The target is a bacterial DUF2283 domain-containing protein. Its modelled site consists of several strands and adjoining loops, where an antibody Fv meets charged side chains, hydrophobic patches and exposed backbone.

Target sequence: MKITYDSSVDAAYIEFKSAKEVTTIRLTEDVAIDLGANEEVIGIEILNASKHLSLDKKEPYIILEKLKAKVA

Starting Fv: VH: QVQLQESGPGLVKPSETLSLTCTVSGFSTSRADWHWVRQAPGKGLEWLGVITYNGYKLYNTPFTSRLTISVDTSKNQFSLKLSSVTAADTAVYYCARDLFRAIIHWGQGTLVTVSS VL: EIVLTQSPDFQSVTPKEKVTITCRASQSLYLNLHWYQQKPDQSPKLLIKHASTLDSGIPSRFSGSGSGTDFTLTINSLEAEDAATYYCQQGLSTPFTFGQGTKLEIK

This is the structural model for those sequences.
Amino acid sequence: MKITYDSSVDAAYIEFKSAKEVTTIRLTEDVAIDLGANEEVIGIEILNASKHLSLDKKEPYIILEKLKAKVA
Amino acid sequence: QVQLQESGPGLVKPSETLSLTCTVSGFSTSRADWHWVRQAPGKGLEWLGVITYNGYKLYNTPFTSRLTISVDTSKNQFSLKLSSVTAADTAVYYCARDLFRAIIHWGQGTLVTVSS
Amino acid sequence: EIVLTQSPDFQSVTPKEKVTITCRASQSLYLNLHWYQQKPDQSPKLLIKHASTLDSGIPSRFSGSGSGTDFTLTINSLEAEDAATYYCQQGLSTPFTFGQGTKLEIK
Repeated sequence: MKITYDSSVDAAYIEFKSAKEVTTIRLTEDVAIDLGANEEVIGIEILNASKHLSLDKKEPYIILEKLKAKVA
Repeated sequence: QVQLQESGPGLVKPSETLSLTCTVSGFSTSRADWHWVRQAPGKGLEWLGVITYNGYKLYNTPFTSRLTISVDTSKNQFSLKLSSVTAADTAVYYCARDLFRAIIHWGQGTLVTVSS
Repeated sequence: EIVLTQSPDFQSVTPKEKVTITCRASQSLYLNLHWYQQKPDQSPKLLIKHASTLDSGIPSRFSGSGSGTDFTLTINSLEAEDAATYYCQQGLSTPFTFGQGTKLEIK
């Protein structure tokens, strides 16, 4: 699972896997699910990510519990 | 801050290969999906294809045999090659970047004319 | 391929009037419909993303609505600078497709 954040547009992506062909099901203005050819979950799109993932005055952070992090 | 600029020959002979480069500044080409879109004179917008941040290439159906999109991350550029061109390929060509399926950044566009 | 049909193809309008442009999709897009403005000799410019969200810096006289197959772009009080061609685009799946365009001119 790879999580990315683009501060220039305040958007985050949670990627579970890669797929060539993706269908995007937008649930709300800010949130969508990307599905692969067999409806497998590819990723989650998050707009206005600072509003959804963190407090207004703090940068987003992730707490890893019982997971190994791989720094890219 | 993000800027896209198309470059390449403005005139291409029929049956030859149209080749364009998009130079990206203010953003890494390795971090987004990169599109080519064209517009024939007086006509609407036509999506040509995309190269994804993870290297997949997806082309619009009429172009699958003639179109190649590639990226050069070391130069922060991506490119289009369209083989076997005809007068019907005369258009303004745009490079573009999407954010979650909406095209948020467009290049300035470059006119390519296919003529003898 | 997902077909987008805009209406009207062309409209001549008076300043200060309300203008409505529609986009109908051949299948449900959910909210994956975007609107662009293109002025002569310029690149397209994103106006509305995801059916109803204004892009940064777009005047509030522009609004978008709809979901599924029927979408509307509204200009509540037309200004002279709004003379342009407007396109809808679906982002549900590749290939991305555009409507045929709606050209607005000032009377």

Every structure and outcome here is a model-based prediction, untested by experiment. Numbering is sequential along each chain. Binder residues are marked VH or VL, and unmarked residues belong to the target.

At the start, VH L99 and VH F100 cover a patch around target A11 and L47, CDR-H2 lies along E15 to K20, and the VL loops follow T23 to E29. Each variant is built on the current lead, initially this Fv, and compared with it.

## Variant 1

The thing to know about VH L58H + VL S93R is that it leaves the predicted interaction about the same. VH H58 rests against target K20, as the leucine does, and adds a hydrogen bond to its backbone. VL R93, like the serine, only grazes V22 and T23. Neither substitution is kept.

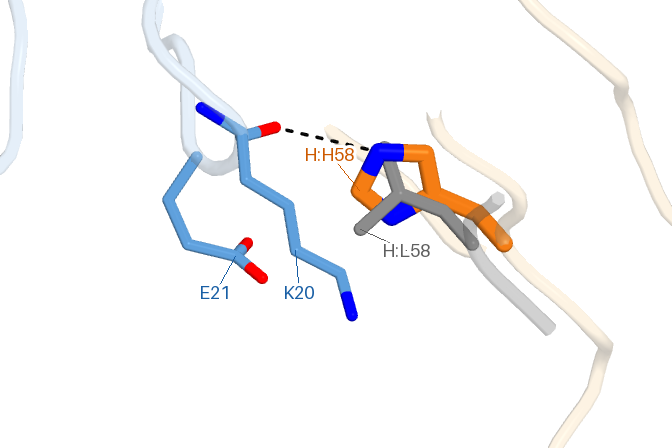
VH L58H beside target K20 and E21, with the old side chain gray, the new one orange and target residues blue. Each close-up shows one of several predicted models, with close polar atoms joined by dashes; the description keeps to bonds found in a majority of the models.

## Variant 2

What VH T29S + VH N54K + VL S93T does to predicted binding is improve it. VH K54 keeps the asparagine's hydrogen bond to target S18, and its longer, positive side chain forms a salt bridge with E15. Two previously peripheral positions gain hydrogen bonds: VH S29 to D6, and VL T93 to the V22 backbone.

Together these gains apparently outweigh losses that include the salt bridge from VH R97 to D6. All three substitutions enter the current lead.

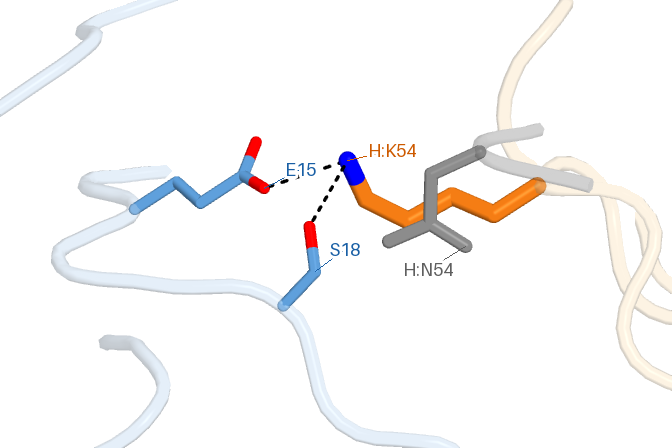
VH N54K beside target E15 and S18.

## Variant 3

Modeling suggests that, with VH R101K + VL L31S + VL N32D, the binder loses much of its affinity. In the current lead, VH R101 and VL N32 both hydrogen-bond to target T24, while VL L31 lies against R26 and T28. The variant cannot be placed reliably on the target, so its contacts are unknown, and it is dropped.

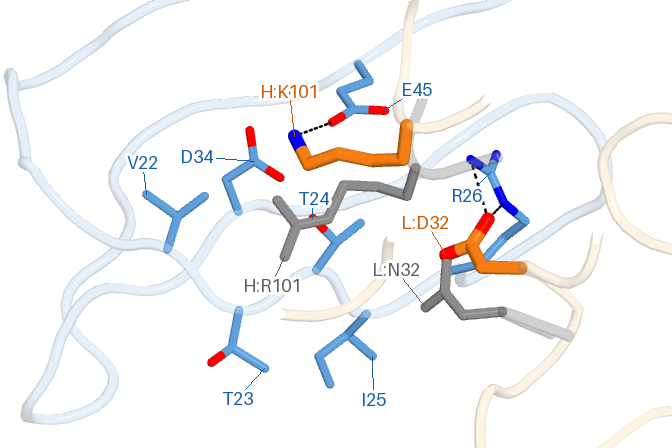
VH R101K + VL N32D near target V22 to R26, D34 and E45.

## Variant 4

The thing to know about VH K57P + VL N32D + VL T93S is that it greatly weakens the predicted interaction. No dependable binding arrangement emerges, and the current lead stays. There, VH K57 only brushes target K20, whereas VL N32 and VL T93 bond to the backbone of T24 and V22. Shared with variant 3, VL N32D is a suspect in this sequence background, though neither variant isolates it.

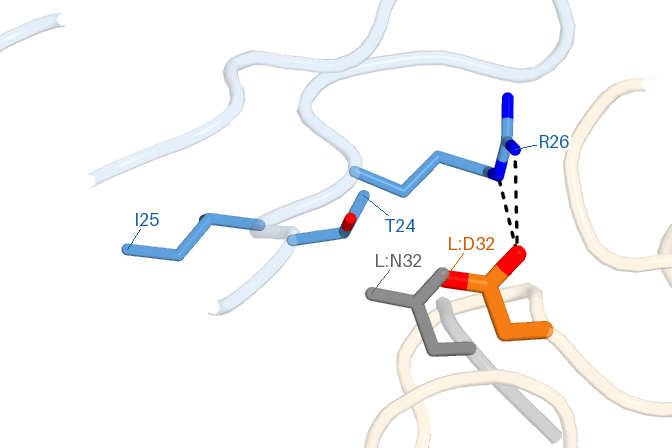
VL N32D beside target T24, I25 and R26.

## Variant 5

What VL Y30F + VL L92F does to predicted binding is essentially nothing. VL F30 still meets target I25, suggesting the tyrosine hydroxyl matters little. VL F92 trades contact with I25 for T24 and retains the backbone-to-backbone bond with T24, which involves no side-chain atoms. VL T93 loses its bond to V22. Neither substitution is kept.

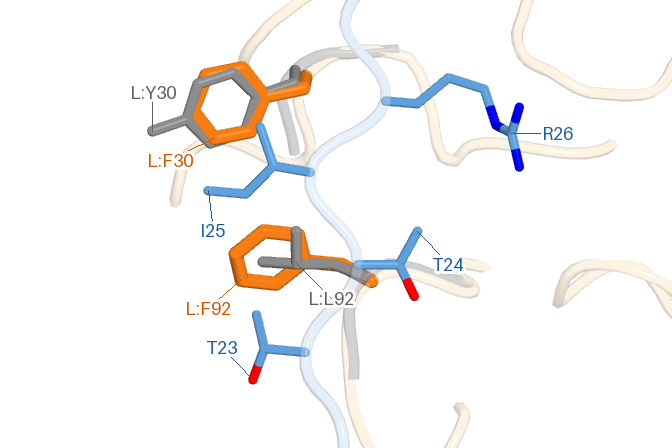
VL Y30F + VL L92F along target T23 to R26.

## Variant 6

Modeling suggests that, with VL N32Q + VL P95R, the binder gains affinity. One methylene longer than asparagine, VL Q32 exchanges a hydrogen bond to the target T24 backbone for one to R26, and lies against both. VL R95 forms a salt bridge with E21, where proline has no lasting contact.

The backbone of V22 also switches partners from VL T93 to VL T94, perhaps because removing proline lets the loop adjust. Both substitutions are carried forward.

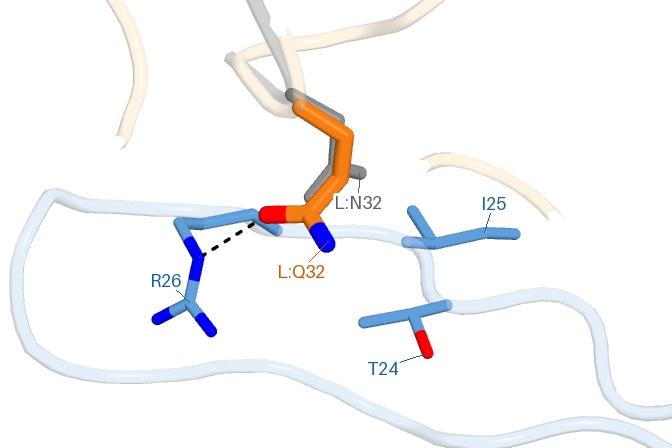
VL N32Q beside target T24, I25 and R26.

## Variant 7

The thing to know about VH D33S + VL Q32N is that it weakens the predicted interaction. VH position 33 has no stable target contact either way, and VL N32 regains the T24 backbone bond while still bonding to R26. VH R101 gains salt bridges to target D34 and E45 but approaches the positive R26, and VL T53 loses its packing against E29. These mixed changes offer no clear cause, and the variant is dropped.

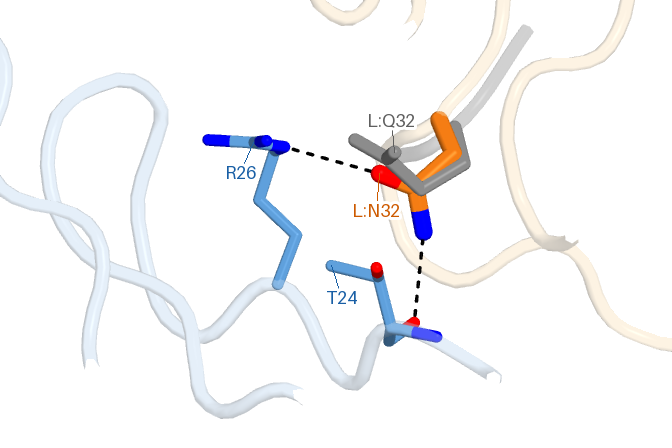
VL Q32N beside target T24 and R26.

## Variant 8

What VH D33N + VL T94N does to modelled binding is next to nothing. VL N94 preserves the threonine's bonds to the target V22 backbone and adds one to the K20 backbone, while VH position 33 remains without a steady partner. An extra hydrogen bond need not bring a net gain, and the current lead is unchanged.

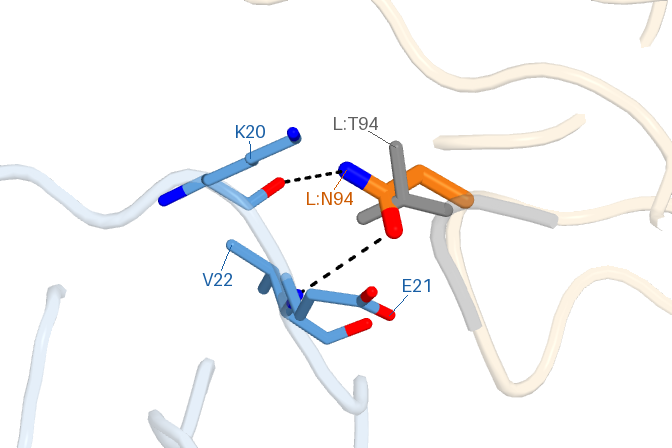
VL T94N beside target K20, E21 and V22.

## Variant 9

Modeling suggests that, with VH R101A + VL Q32L, affinity falls sharply. The variant has no trustworthy bound structure and is discarded. Leucine cannot reproduce the side-chain hydrogen bond from VL Q32 to target R26. VH R101 only skims V22 and T24 in the current lead, but alanine removes a positive charge near target D34 and E45. Either change could be responsible.

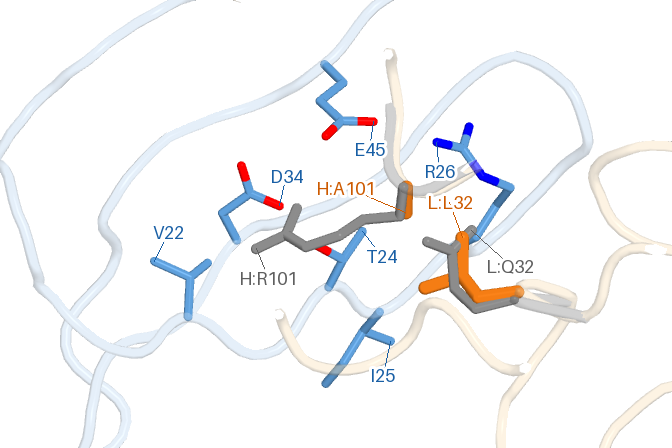
VH R101A + VL Q32L laid onto the earlier design's pose, near target V22, T24, R26, D34 and E45.

## Variant 10

The thing to know about VH L58Q + VH R101M is that it severely weakens the predicted interaction. VH L58, which lies against target K20 and E21, becomes polar, while methionine offers much of the length of VH R101 without its charge. That lost charge may matter, but the variant's placement is too uncertain to tell. Neither substitution is kept.

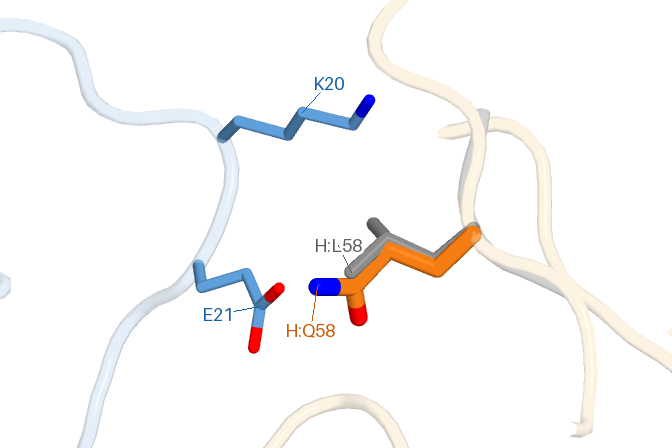
VH L58Q laid onto the earlier design's pose, beside target K20 and E21.

## Variant 11

What VH W34D + VL T94N does to predicted binding is improve it. VL N94 again adds a bond to the target K20 backbone while holding V22. Yet the same bonds bring no net gain in variant 8, and neither residue at VH position 34 steadily touches the target, so the contacts do not explain the improvement. Both substitutions join the current lead.

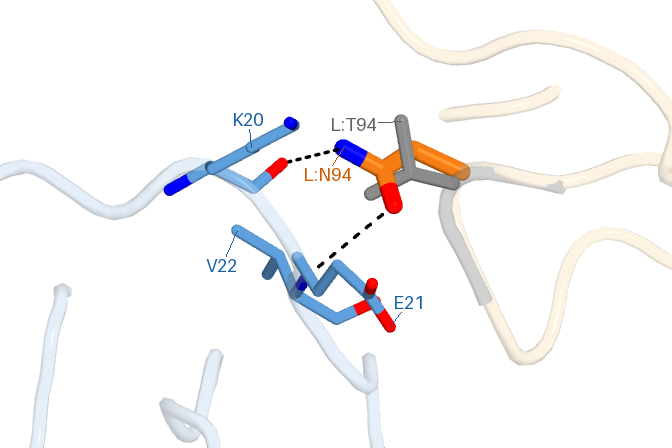
VL T94N next to target K20, E21 and V22.

## Variant 12

Modeling suggests that, with VH R31L + VL Y30I, the binder loses affinity. VH L31 keeps contact with target Y13 and spreads over T4, D6 and A11, but gives up the arginine's salt bridge to E15. VL I30 still meets I25. Nearby, VH K54 and VH Y56 lose contacts with S18, and VL L31 leaves T28, so the cost may be spread over several positions. The variant is dropped.

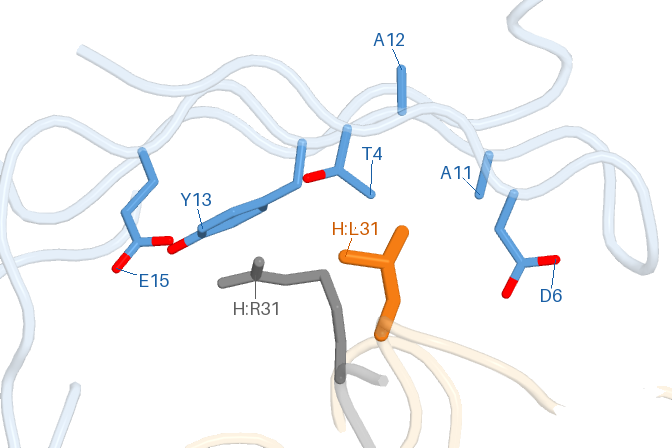
VH R31L among target T4, D6, A11, Y13 and E15.

## Variant 13

The thing to know about VH K57Y + VH R101Y is that it greatly weakens the modelled interaction. VH Y57 grazes target E21 instead of K20, and VH Y101 presses on T24 and R26, where the arginine makes only glancing contacts. The Fv also sits differently, so this packing probably belongs to a poorer overall fit. The current lead stays.

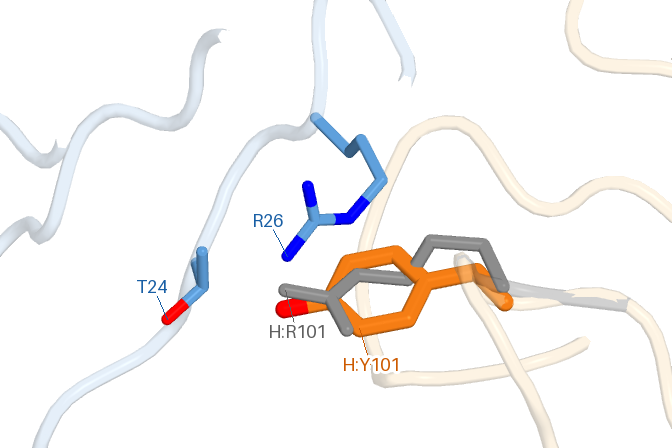
VH R101Y beside target T24 and R26, with the old binder laid onto the new pose.

## Variant 14

What VL T93S + VL N94R does to predicted binding is essentially nothing. VL position 93 remains marginal. VL R94 bonds to the backbone of target A19 and K20 rather than K20 and V22, and now leans against V22. This looks like an even exchange, and neither substitution is kept.

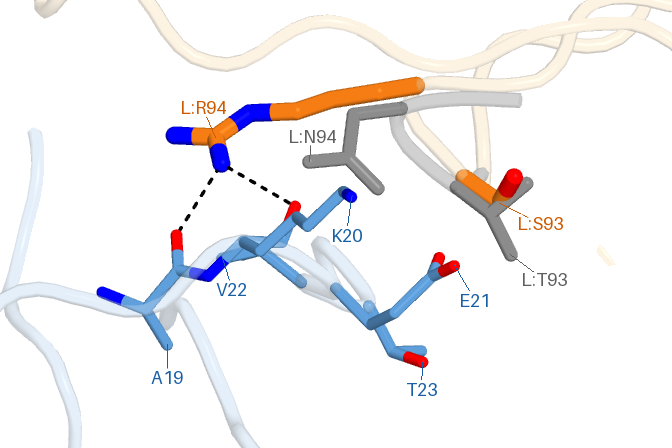
VL T93S + VL N94R along target A19 to T23.

## Variant 15

Modeling suggests that, with VH K54M + VL H50Q + VL N94F, the binder loses affinity. VH M54 touches target S18 and A19 but cannot form the lysine's salt bridge with E15. VL F94 rests on V22 without the asparagine's backbone bonds, while VL Q50 preserves contact with R26. The lost salt bridge is a plausible contributor, though not isolated here, and the variant is dropped.

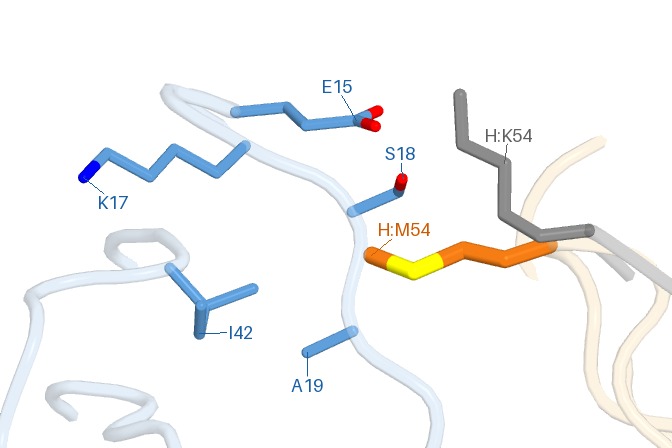
VH K54M near target E15, S18 and A19.

## Variant 16

The thing to know about VL Q32D + VL N94W is that it leaves the predicted interaction much as it is. VL D32 loses contact with target T24 but turns the hydrogen bond to R26 into a salt bridge. VL W94 replaces backbone bonds with packing against V22, and VH S30 gains bonds to D6.

The variant is not kept, but it qualifies variants 3 and 4: tolerance for aspartate at VL position 32 seems to depend on the surrounding sequence.

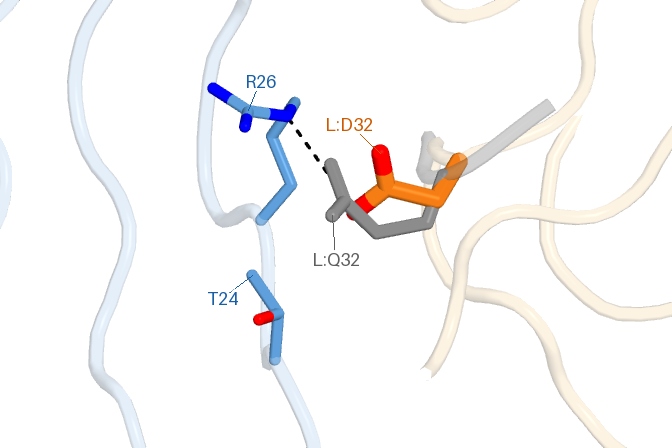
VL Q32D beside target T24 and R26.

## Variant 17

What VH R31F + VL L31R does to modelled binding is very little. VH F31 exchanges the salt bridge to target E15 for broader packing across T4, D6, A11 and Y13. VL R31 maintains contact with R26 and T28 and adds a bond to the L27 backbone. With new bonds from VH S30 to D6 and VL Y30 to R26, these gains may offset the lost charge pair. The current lead stays.

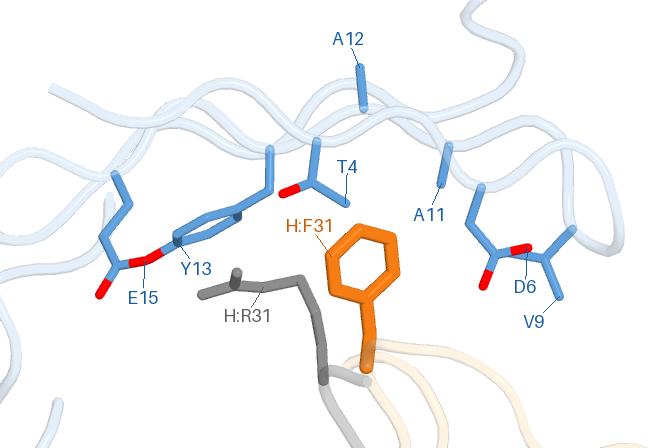
VH R31F among target T4, D6, A11, Y13 and E15.

## The resulting design

The best design is variant 11, carrying VH T29S + VH W34D + VH N54K + VL N32Q + VL S93T + VL T94N + VL P95R. It is predicted to bind far better than the starting Fv, with moderate confidence in the modelled interface.

Final Fv: VH: QVQLQESGPGLVKPSETLSLTCTVSGFSSSRADDHWVRQAPGKGLEWLGVITYKGYKLYNTPFTSRLTISVDTSKNQFSLKLSSVTAADTAVYYCARDLFRAIIHWGQGTLVTVSS VL: EIVLTQSPDFQSVTPKEKVTITCRASQSLYLQLHWYQQKPDQSPKLLIKHASTLDSGIPSRFSGSGSGTDFTLTINSLEAEDAATYYCQQGLTNRFTFGQGTKLEIK

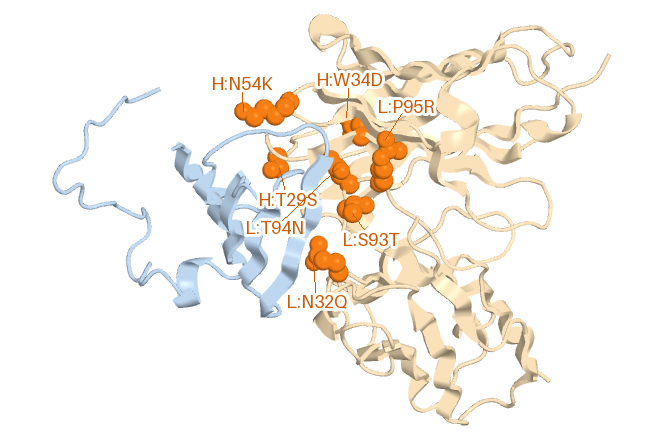
The final complex, with the target pale blue, the binder pale orange and side chains that differ from the start as orange spheres.

The predictions favor positive side chains facing the target's glutamates: VH R31 and VH K54 at E15, and VL R95 at E21. They also favor hydrogen bonding from VH S29 to D6, VL Q32 to R26 and VL T53 to E29, with VL L92 and VL N94 engaging the backbone between K20 and T24. Hydrophobic and aromatic residues supply the packing: VH L99 and VH F100 around V9, A11 and L47, VH Y56 and VH L58 along S18 to E21, and VL Y30 and VL L31 along I25 to T28.

VL positions 93 and 94 appear to accept varied side chains. The predictions argue against replacing VH R101, despite its sparse final contacts, since every variant with lysine, alanine, methionine or tyrosine there fares far worse. They also discourage giving up a salt bridge to E15 without compensation, or assuming that a residue at VL position 32 suits every background. Because the substitutions always come in groups, these preferences are best supported in combination.